Nanobody swaps against a DUF2007 domain-containing protein

A histidine near the end of a helix, flanked by tyrosines, methionines and acidic side chains, marked this site on the target, a DUF2007 domain-containing protein from Candidatus Lloydbacteria. Every structure and outcome here was computed, and none was measured.

Target sequence: MASRIKFFRHRDQMEETQRYLNMHGIKCFTRERSPSTVSTNEELFGFDLFILRDEDVDTAKEMLEYEFGGDWGERVA

Starting nanobody: QVQLQESGGGLVQPGGSLRLSCAASGSVSSIFLVGWYRQPPGKQREWVATILRSGTLRYADSVKGRFAISRDNAKNTVYLQMNDLKPEDTAVYYCNATQRGRSSWGQGTQVTVSS

Folding the sequences together gives this model.
């Protein structure tokens, strides 16, 4: 089951994050939110990052914090 | 700077075992994870296993239950115990130490599994 753990407004930030996680064996994918897919005025355009396996979620968060800091991307509610 | 040296590779029959070592020197206190990777003949390098500073261990599905990663902090050395080796495990094995914003690779050690 895939878990959404981050949101990125910028493609380059999203791609760097995905590349880093994949390099270290964390299976992940992203999904774009665009004008054709947002459902409310409060949604932001950008990219959701999903971790494919639940057992990788805590590790992925730890790795992102060590590499990029706690404010890299936006936490998903 | 961190310098890494792999050792322990060799020729082994299917079903055999090897233990690889990755000895780290230099600025080792900032390393937050060490990974083992392998490059089979004619293929891209692929991830095998990781140990985080926190002690968390992760393995690729292809090696789960056969390989075990461990660490000796007193020697600044990470090990990869490889059991029940198969011909498809044949590769050059590399370790990688990751610090914020950079990583360091060793030179590799050859593992050959052949009957």
């Amino acid at each position: 089951m895939a878990s959404r753990i981050k949101f990125f407004r910028h493609r380059d930030q999203m791609e760097e994050t995905q590349r880093y996680l994949n390099m270290h064996g964390i299976k992940c994918f992203t999904r774009e939110r665009s004008p054709s897919t947002v459902s409310t005025n409060e949604e932001l355009f950008g990219f959701d990052l999903f971790i494919l396996r639940d057992e990788d979620v805590d590790t992925a968060k730890e790795m992102l914090e060590y590499e990029f800091g706690g404010d890299w991307g936006e936490r998903v509610a | 700077q961190v310098q890494l040296q792999e050792s322990g590779g060799g020729l082994v029959q299917p079903g055999g075992s090897l233990r690889l070592s990755c000895a780290a020197s230099g600025s080792v206190s900032s390393i937050f994870l060490v990974g083992w990777y392998r490059q089979p003949p004619g293929k891209q390098r692929e991830w095998v296993a990781t140990i985080l500073r926190s002690g968390t261990l992760r393995y690729a599905d292809s090696v789960k239950g056969r390989f075990a990663i461990s660490r000796d902090n007193a020697k600044n050395t990470v090990y990869l115990q490889m059991n029940d080796l198969k011909p498809e495990d044949t590769a050059v094995y590399y370790c990688n130490a990751t610090q914020r914003g950079r990583s360091s690779w060793g030179q590799g050690t050859q593992v050959t599994v052949s009957s």

Numbering runs sequentially along each chain, with no antibody scheme. That histidine, the target's His24, initially met the binder's Leu33, Tyr37 and Trp47. All swaps were in the binder, and each variant was built on the running best and compared with it.

The first variant put proline in place of Leu52 and arginine in place of Ser54, both in CDR2, and ranked far worse. Leu52 had rested against the target's Thr59 and Glu62, and Ser54 had hydrogen-bonded to that glutamate. No reliable pose emerged. Arginine might seem a natural partner for glutamate, but it may have been too long, or proline may have distorted the loop.

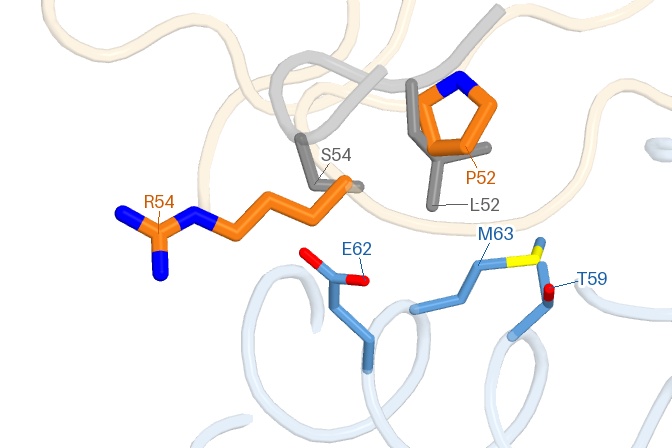
Proline in place of Leu52 and arginine in place of Ser54 near target Thr59 and Glu62, with old side chains gray, new ones orange and target residues blue. Here and below, any dashes link polar atoms that lie close in one sampled model; some don't hold up in repeat predictions, and the text doesn't count them.

With isoleucine in place of Phe32, serine in place of Thr98 and methionine in place of Arg100, predicted affinity was far lower. In CDR1, Phe32 had lain against the target's Tyr20, Tyr66 and Glu67. In CDR3, Thr98 had made only glancing contact, while Arg100 had hydrogen-bonded to the backbone of target Tyr66. The variant could not be placed with confidence, though losing a ring beside tyrosines was a plausible cost.

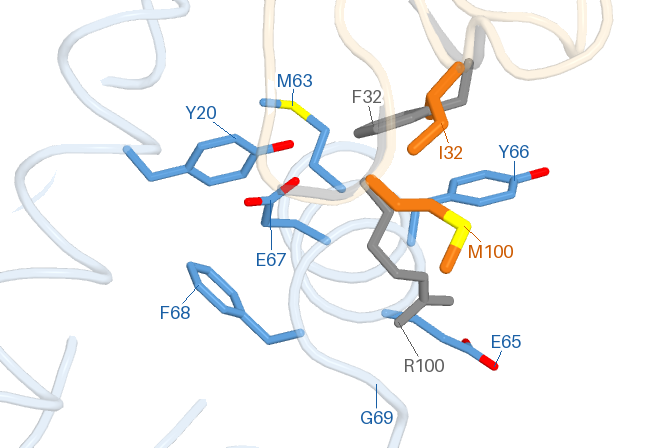
Methionine in place of Arg100 and isoleucine in place of Phe32, overlaid on the earlier pose near target Tyr20, Tyr66 and Glu67.

Isoleucine in place of Leu52, asparagine in place of Ser54 and histidine in place of Thr98 came out ahead in the prediction. Where threonine had just grazed the target, His98 packed against its Tyr20 and His24 and hydrogen-bonded to its Glu67. Asn54 kept the bond to target Glu62, and Ile52 touched less than leucine had. The larger polar ring at 98 therefore seemed the likeliest contributor, though it was not tested alone. All three swaps were carried forward.

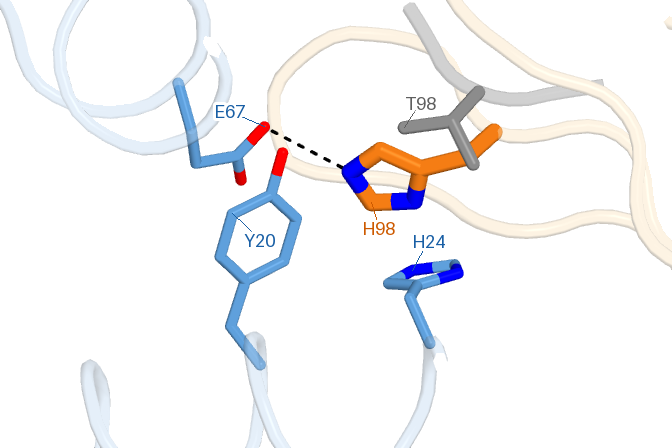
Histidine in place of Thr98, with target Tyr20, His24 and Glu67.

Next, isoleucine in place of Leu33 and tryptophan in place of Ile52 were predicted to stabilize the complex, and both were kept. Ile52 had only brushed the target's Thr59, whereas Trp52 covered its Ile26, Thr59 and Met63, a largely nonpolar patch that probably suited a broad ring. Ile33 retained the contact with target His24 and added Tyr20. Nearby, the binder's Thr50 took over a hydrogen bond to the His24 backbone from binder Arg58, which shifted to the backbone of target Glu55.

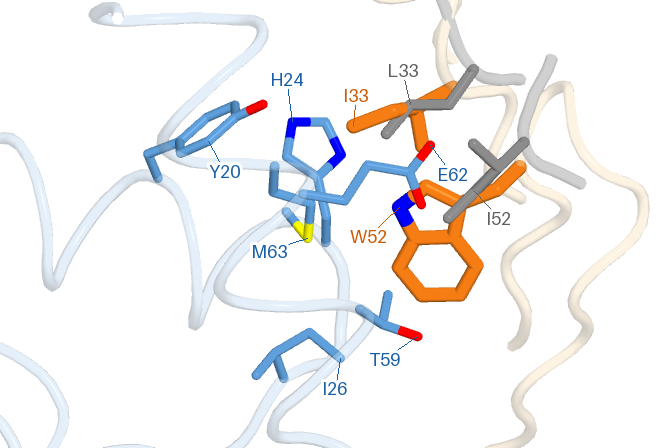
Isoleucine in place of Leu33 and tryptophan in place of Ile52, with target Tyr20, His24, Ile26, Thr59 and Met63.

A variant with leucine in place of Ile33, leucine in place of Trp52 and aspartate in place of His98 ranked far worse. Leu33 met the target's His24 and Met63, but Leu52 hardly reached the surface. Asp98 hydrogen-bonded to the target's Tyr20 and His24, yet brought a negative charge close to its Glu67. Repulsion and lost packing may have outweighed the new bonds.

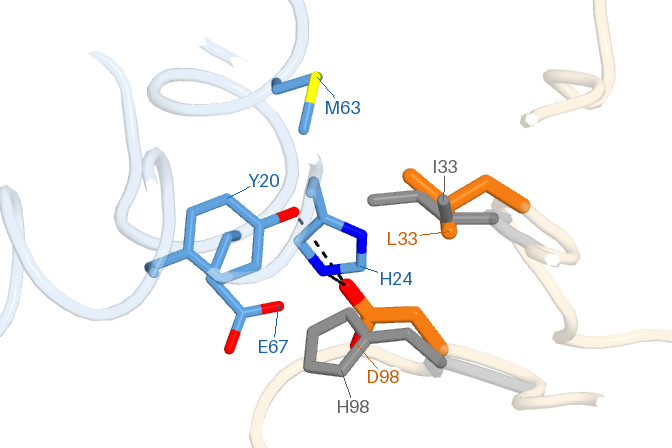
Aspartate in place of His98 and leucine in place of Ile33, with target Tyr20, His24, Met63 and Glu67.

Serine in place of Thr50 with proline in place of Gly101 lowered predicted affinity. Ser50 still hydrogen-bonded to target His24, whose backbone threonine had engaged. The Gly101 backbone had bonded to target Glu67, whereas Pro101 made no lasting contact. Proline lacks an amide hydrogen and restricts the backbone, which could explain the loss.

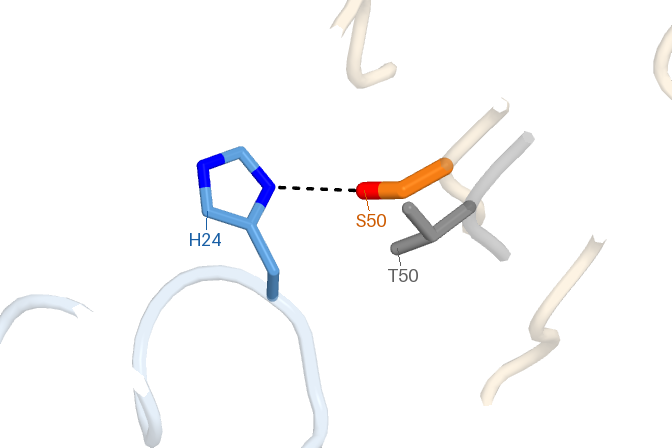
Serine in place of Thr50 beside target His24.

Glutamate in place of Thr50, tyrosine in place of Arg58 and glutamate in place of Gly101 were predicted to destabilize the complex greatly. Arg58 had formed a salt bridge with target Asp56, which tyrosine could not reproduce. The pose was uncertain, but the new acids probably suited neither the target's His24 backbone, near position 50, nor its Glu67, near 101.

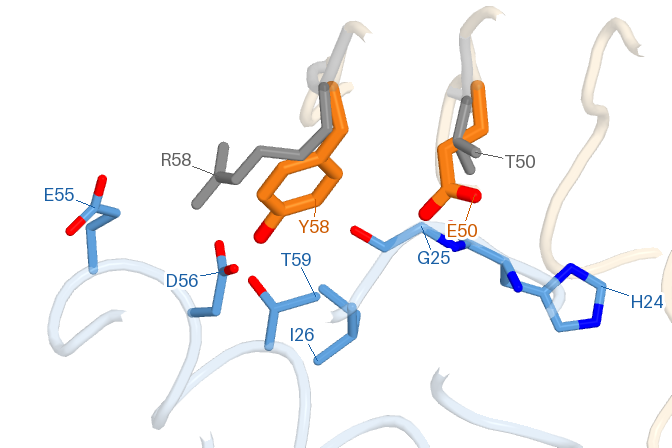
Tyrosine in place of Arg58 and glutamate in place of Thr50, overlaid on the earlier pose near target His24, Glu55 and Asp56.

Tyrosine in place of Phe32, leucine in place of Ile33 and histidine in place of Arg100 fell far behind in the prediction. In the running best, Phe32 lay against the target's Glu62, Met63 and Tyr66, and Arg100 along its Tyr66 and Glu67. Histidine may have lacked arginine's reach, but without a dependable pose the three effects could not be separated.

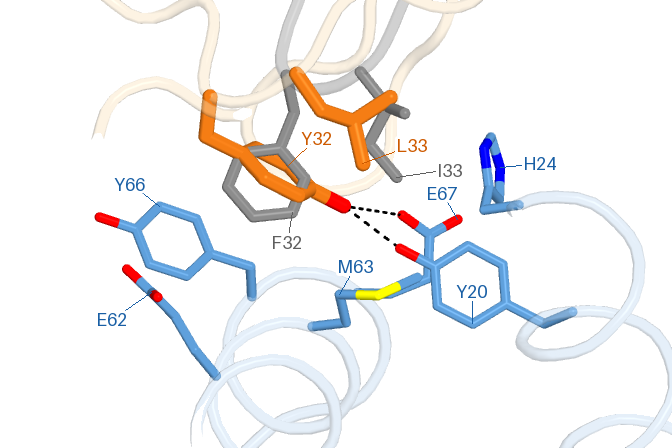
Tyrosine in place of Phe32 and leucine in place of Ile33, with target Tyr20, His24, Met63 and Tyr66.

Tyrosine in place of Phe32, now with lysine in place of Ile33 and aspartate in place of Ser103, also ranked far worse. No trustworthy pose resulted. Ile33 had sat against the target's Tyr20 and His24, and Ser103 had skimmed its Met23, so partly burying charges at those spots may have been costly.

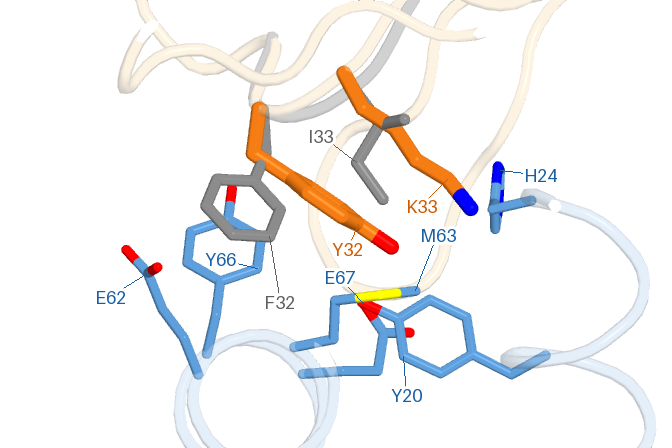
Tyrosine in place of Phe32 and lysine in place of Ile33, overlaid on the earlier pose near target Tyr20, His24 and Tyr66.

For leucine in place of Phe32 and threonine in place of His98, predicted affinity dropped sharply. The swaps removed the rings that had met the target's Tyr66 on one side and its Tyr20 and His24 on the other. The smaller side chains perhaps left gaps, although their placement was unresolved.

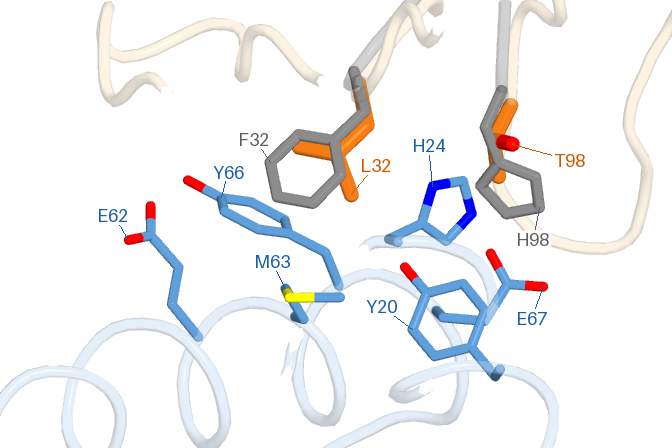
Leucine in place of Phe32 and threonine in place of His98, with target Tyr20, His24, Tyr66 and Glu67.

Pairing leucine in place of Phe32 with valine in place of Gln99 ranked far worse as well, again with no clear pose. The binder's His98 remained, and Gln99 had only grazed the target's Tyr66 and Glu67. That pointed toward a need for the ring at 32, though valine could have reshaped CDR3.

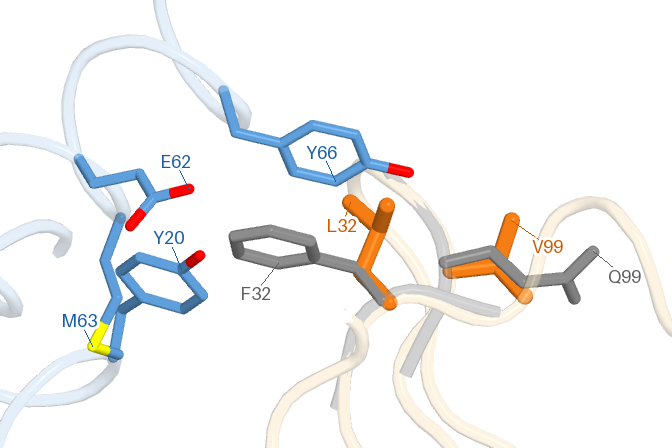
Leucine in place of Phe32 and valine in place of Gln99, overlaid on the earlier pose near target Met63 and Tyr66.

Asparagine in place of Arg58, threonine in place of His98 and glycine in place of Arg100 came out far behind in the prediction. Gone were the charge that had paired with the target's Asp56 and the side chains lying against its Tyr20, His24 and Tyr66. Shortening so much at once may explain why no convincing pose appeared.

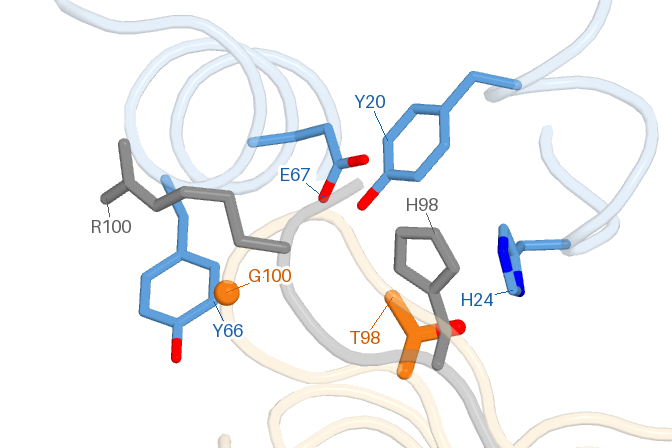
Threonine in place of His98 and glycine in place of Arg100, with target Tyr20, His24, Tyr66 and Glu67.

With phenylalanine in place of Ser30, histidine in place of Thr50 and threonine in place of Asn54, the complex was predicted to be much less stable. The old residues had hydrogen-bonded to the target's Tyr66, His24 and Glu62, respectively. Histidine might have crowded the target backbone near position 50, but the pose was too uncertain to tell.

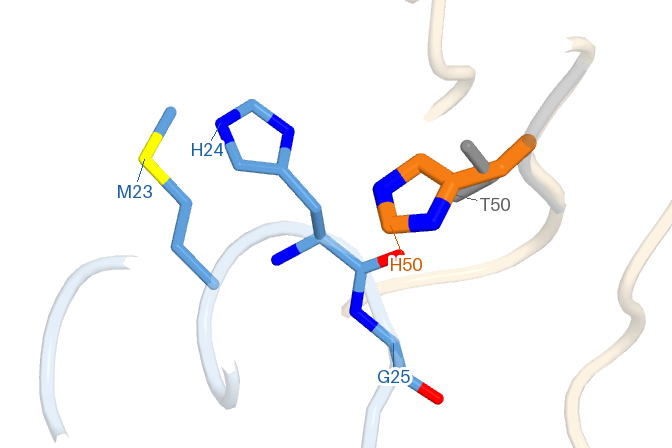
Histidine in place of Thr50, overlaid on the earlier pose near target Met23, His24 and Gly25.

Alanine in place of Val28, tyrosine in place of Phe32 and asparagine in place of Ser103 ranked better and became the running best. Asn103 packed against target Met23, which serine had scarcely reached. Tyr32 kept the target's Met63 and Tyr66 but not its Glu62, and position 28 had no steady contact before or after. The binder also lost Ser30's bond to target Tyr66 and Ile33's contact with target Tyr20, so the contacts did not fully explain the gain. Tyrosine at 32 was tolerated here, suggesting that its earlier companions had caused those setbacks.

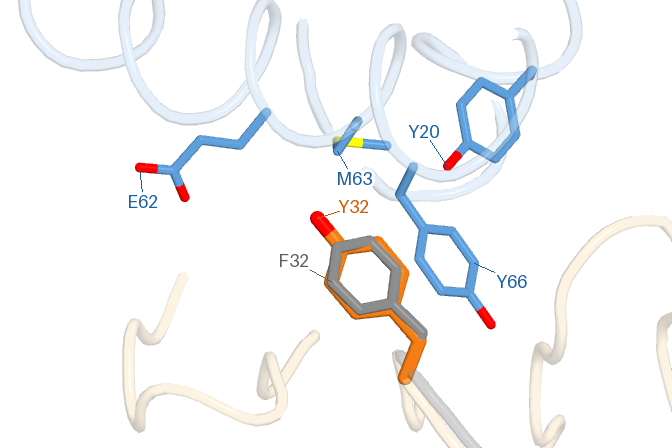
Tyrosine in place of Phe32, with target Tyr20, Glu62, Met63 and Tyr66.

Tyrosine in place of Arg58 and asparagine in place of His98 gave far lower predicted affinity and no reliable pose. Tyrosine lacked the charge to pair with target Asp56. Asparagine could in principle bond to the target's Glu67, but offered no ring for its Tyr20 and His24. Either loss could have mattered.

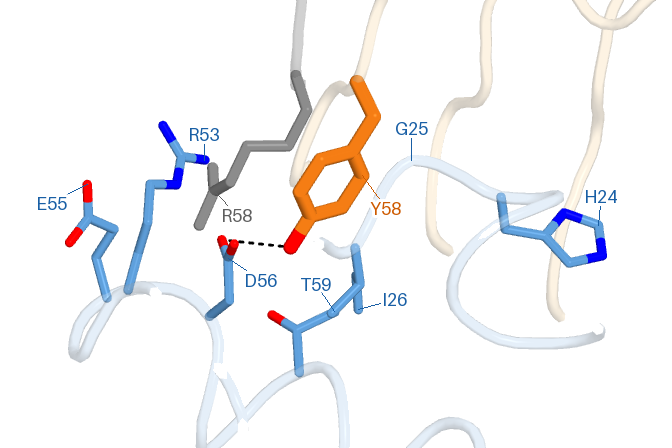
Tyrosine in place of Arg58, with target Ile26, Glu55, Asp56 and Thr59.

Leucine in place of Ile33, leucine in place of Trp52 and threonine in place of His98, all starting residues, ranked worse. Leu52 held only target Thr59 and Thr98 only target His24. Leu33 gained target Met63, and the binder's Tyr32 found hydrogen bonds to the target's Tyr20 and Glu67, but these apparently did not repay the lost rings.

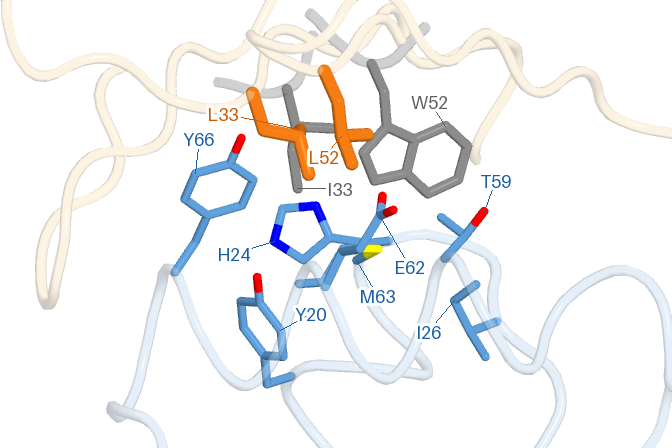
Leucine in place of both Trp52 and Ile33, with target His24, Ile26, Thr59 and Met63.

The best design overall carried Ala28, Tyr32, Ile33, Trp52, Asn54, His98 and Asn103. It ranked far better than the start, with a confidently predicted interface.

Final sequence: QVQLQESGGGLVQPGGSLRLSCAASGSASSIYIVGWYRQPPGKQREWVATIWRNGTLRYADSVKGRFAISRDNAKNTVYLQMNDLKPEDTAVYYCNAHQRGRNSWGQGTQVTVSS

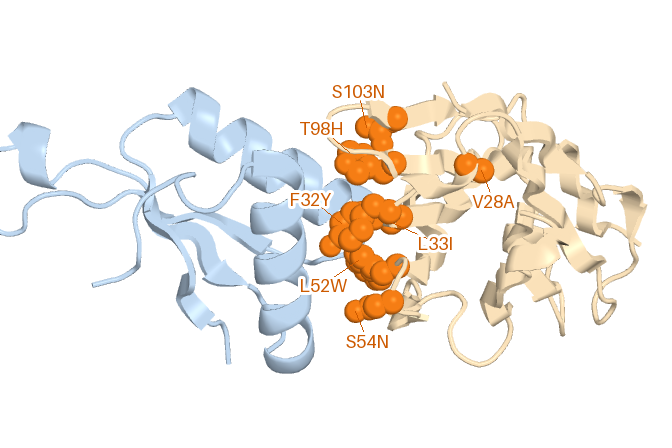
The final complex, with the target pale blue, the binder pale orange and side chains changed from the start as orange spheres.

Since swaps always came in groups, the lessons for single positions remain inferences. The predictions favored rings at three binder positions: phenylalanine or tyrosine at 32 against the target's Met63 and Tyr66, tryptophan at 52 over its Ile26, Thr59 and Met63, and histidine at 98 among its Tyr20, His24 and Glu67. Around these they favored the binder's Ile33 and Thr50 beside target His24, Arg58 opposite target Asp56, Arg100 and a flexible Gly101 by target Tyr66 and Glu67, and Asn103 with framework Tyr37 and Trp105 on target Met23. They disfavored variants that shrank those rings, removed either arginine, put proline at 52 or 101, or added charge at 33, 50, 98, 101 or 103.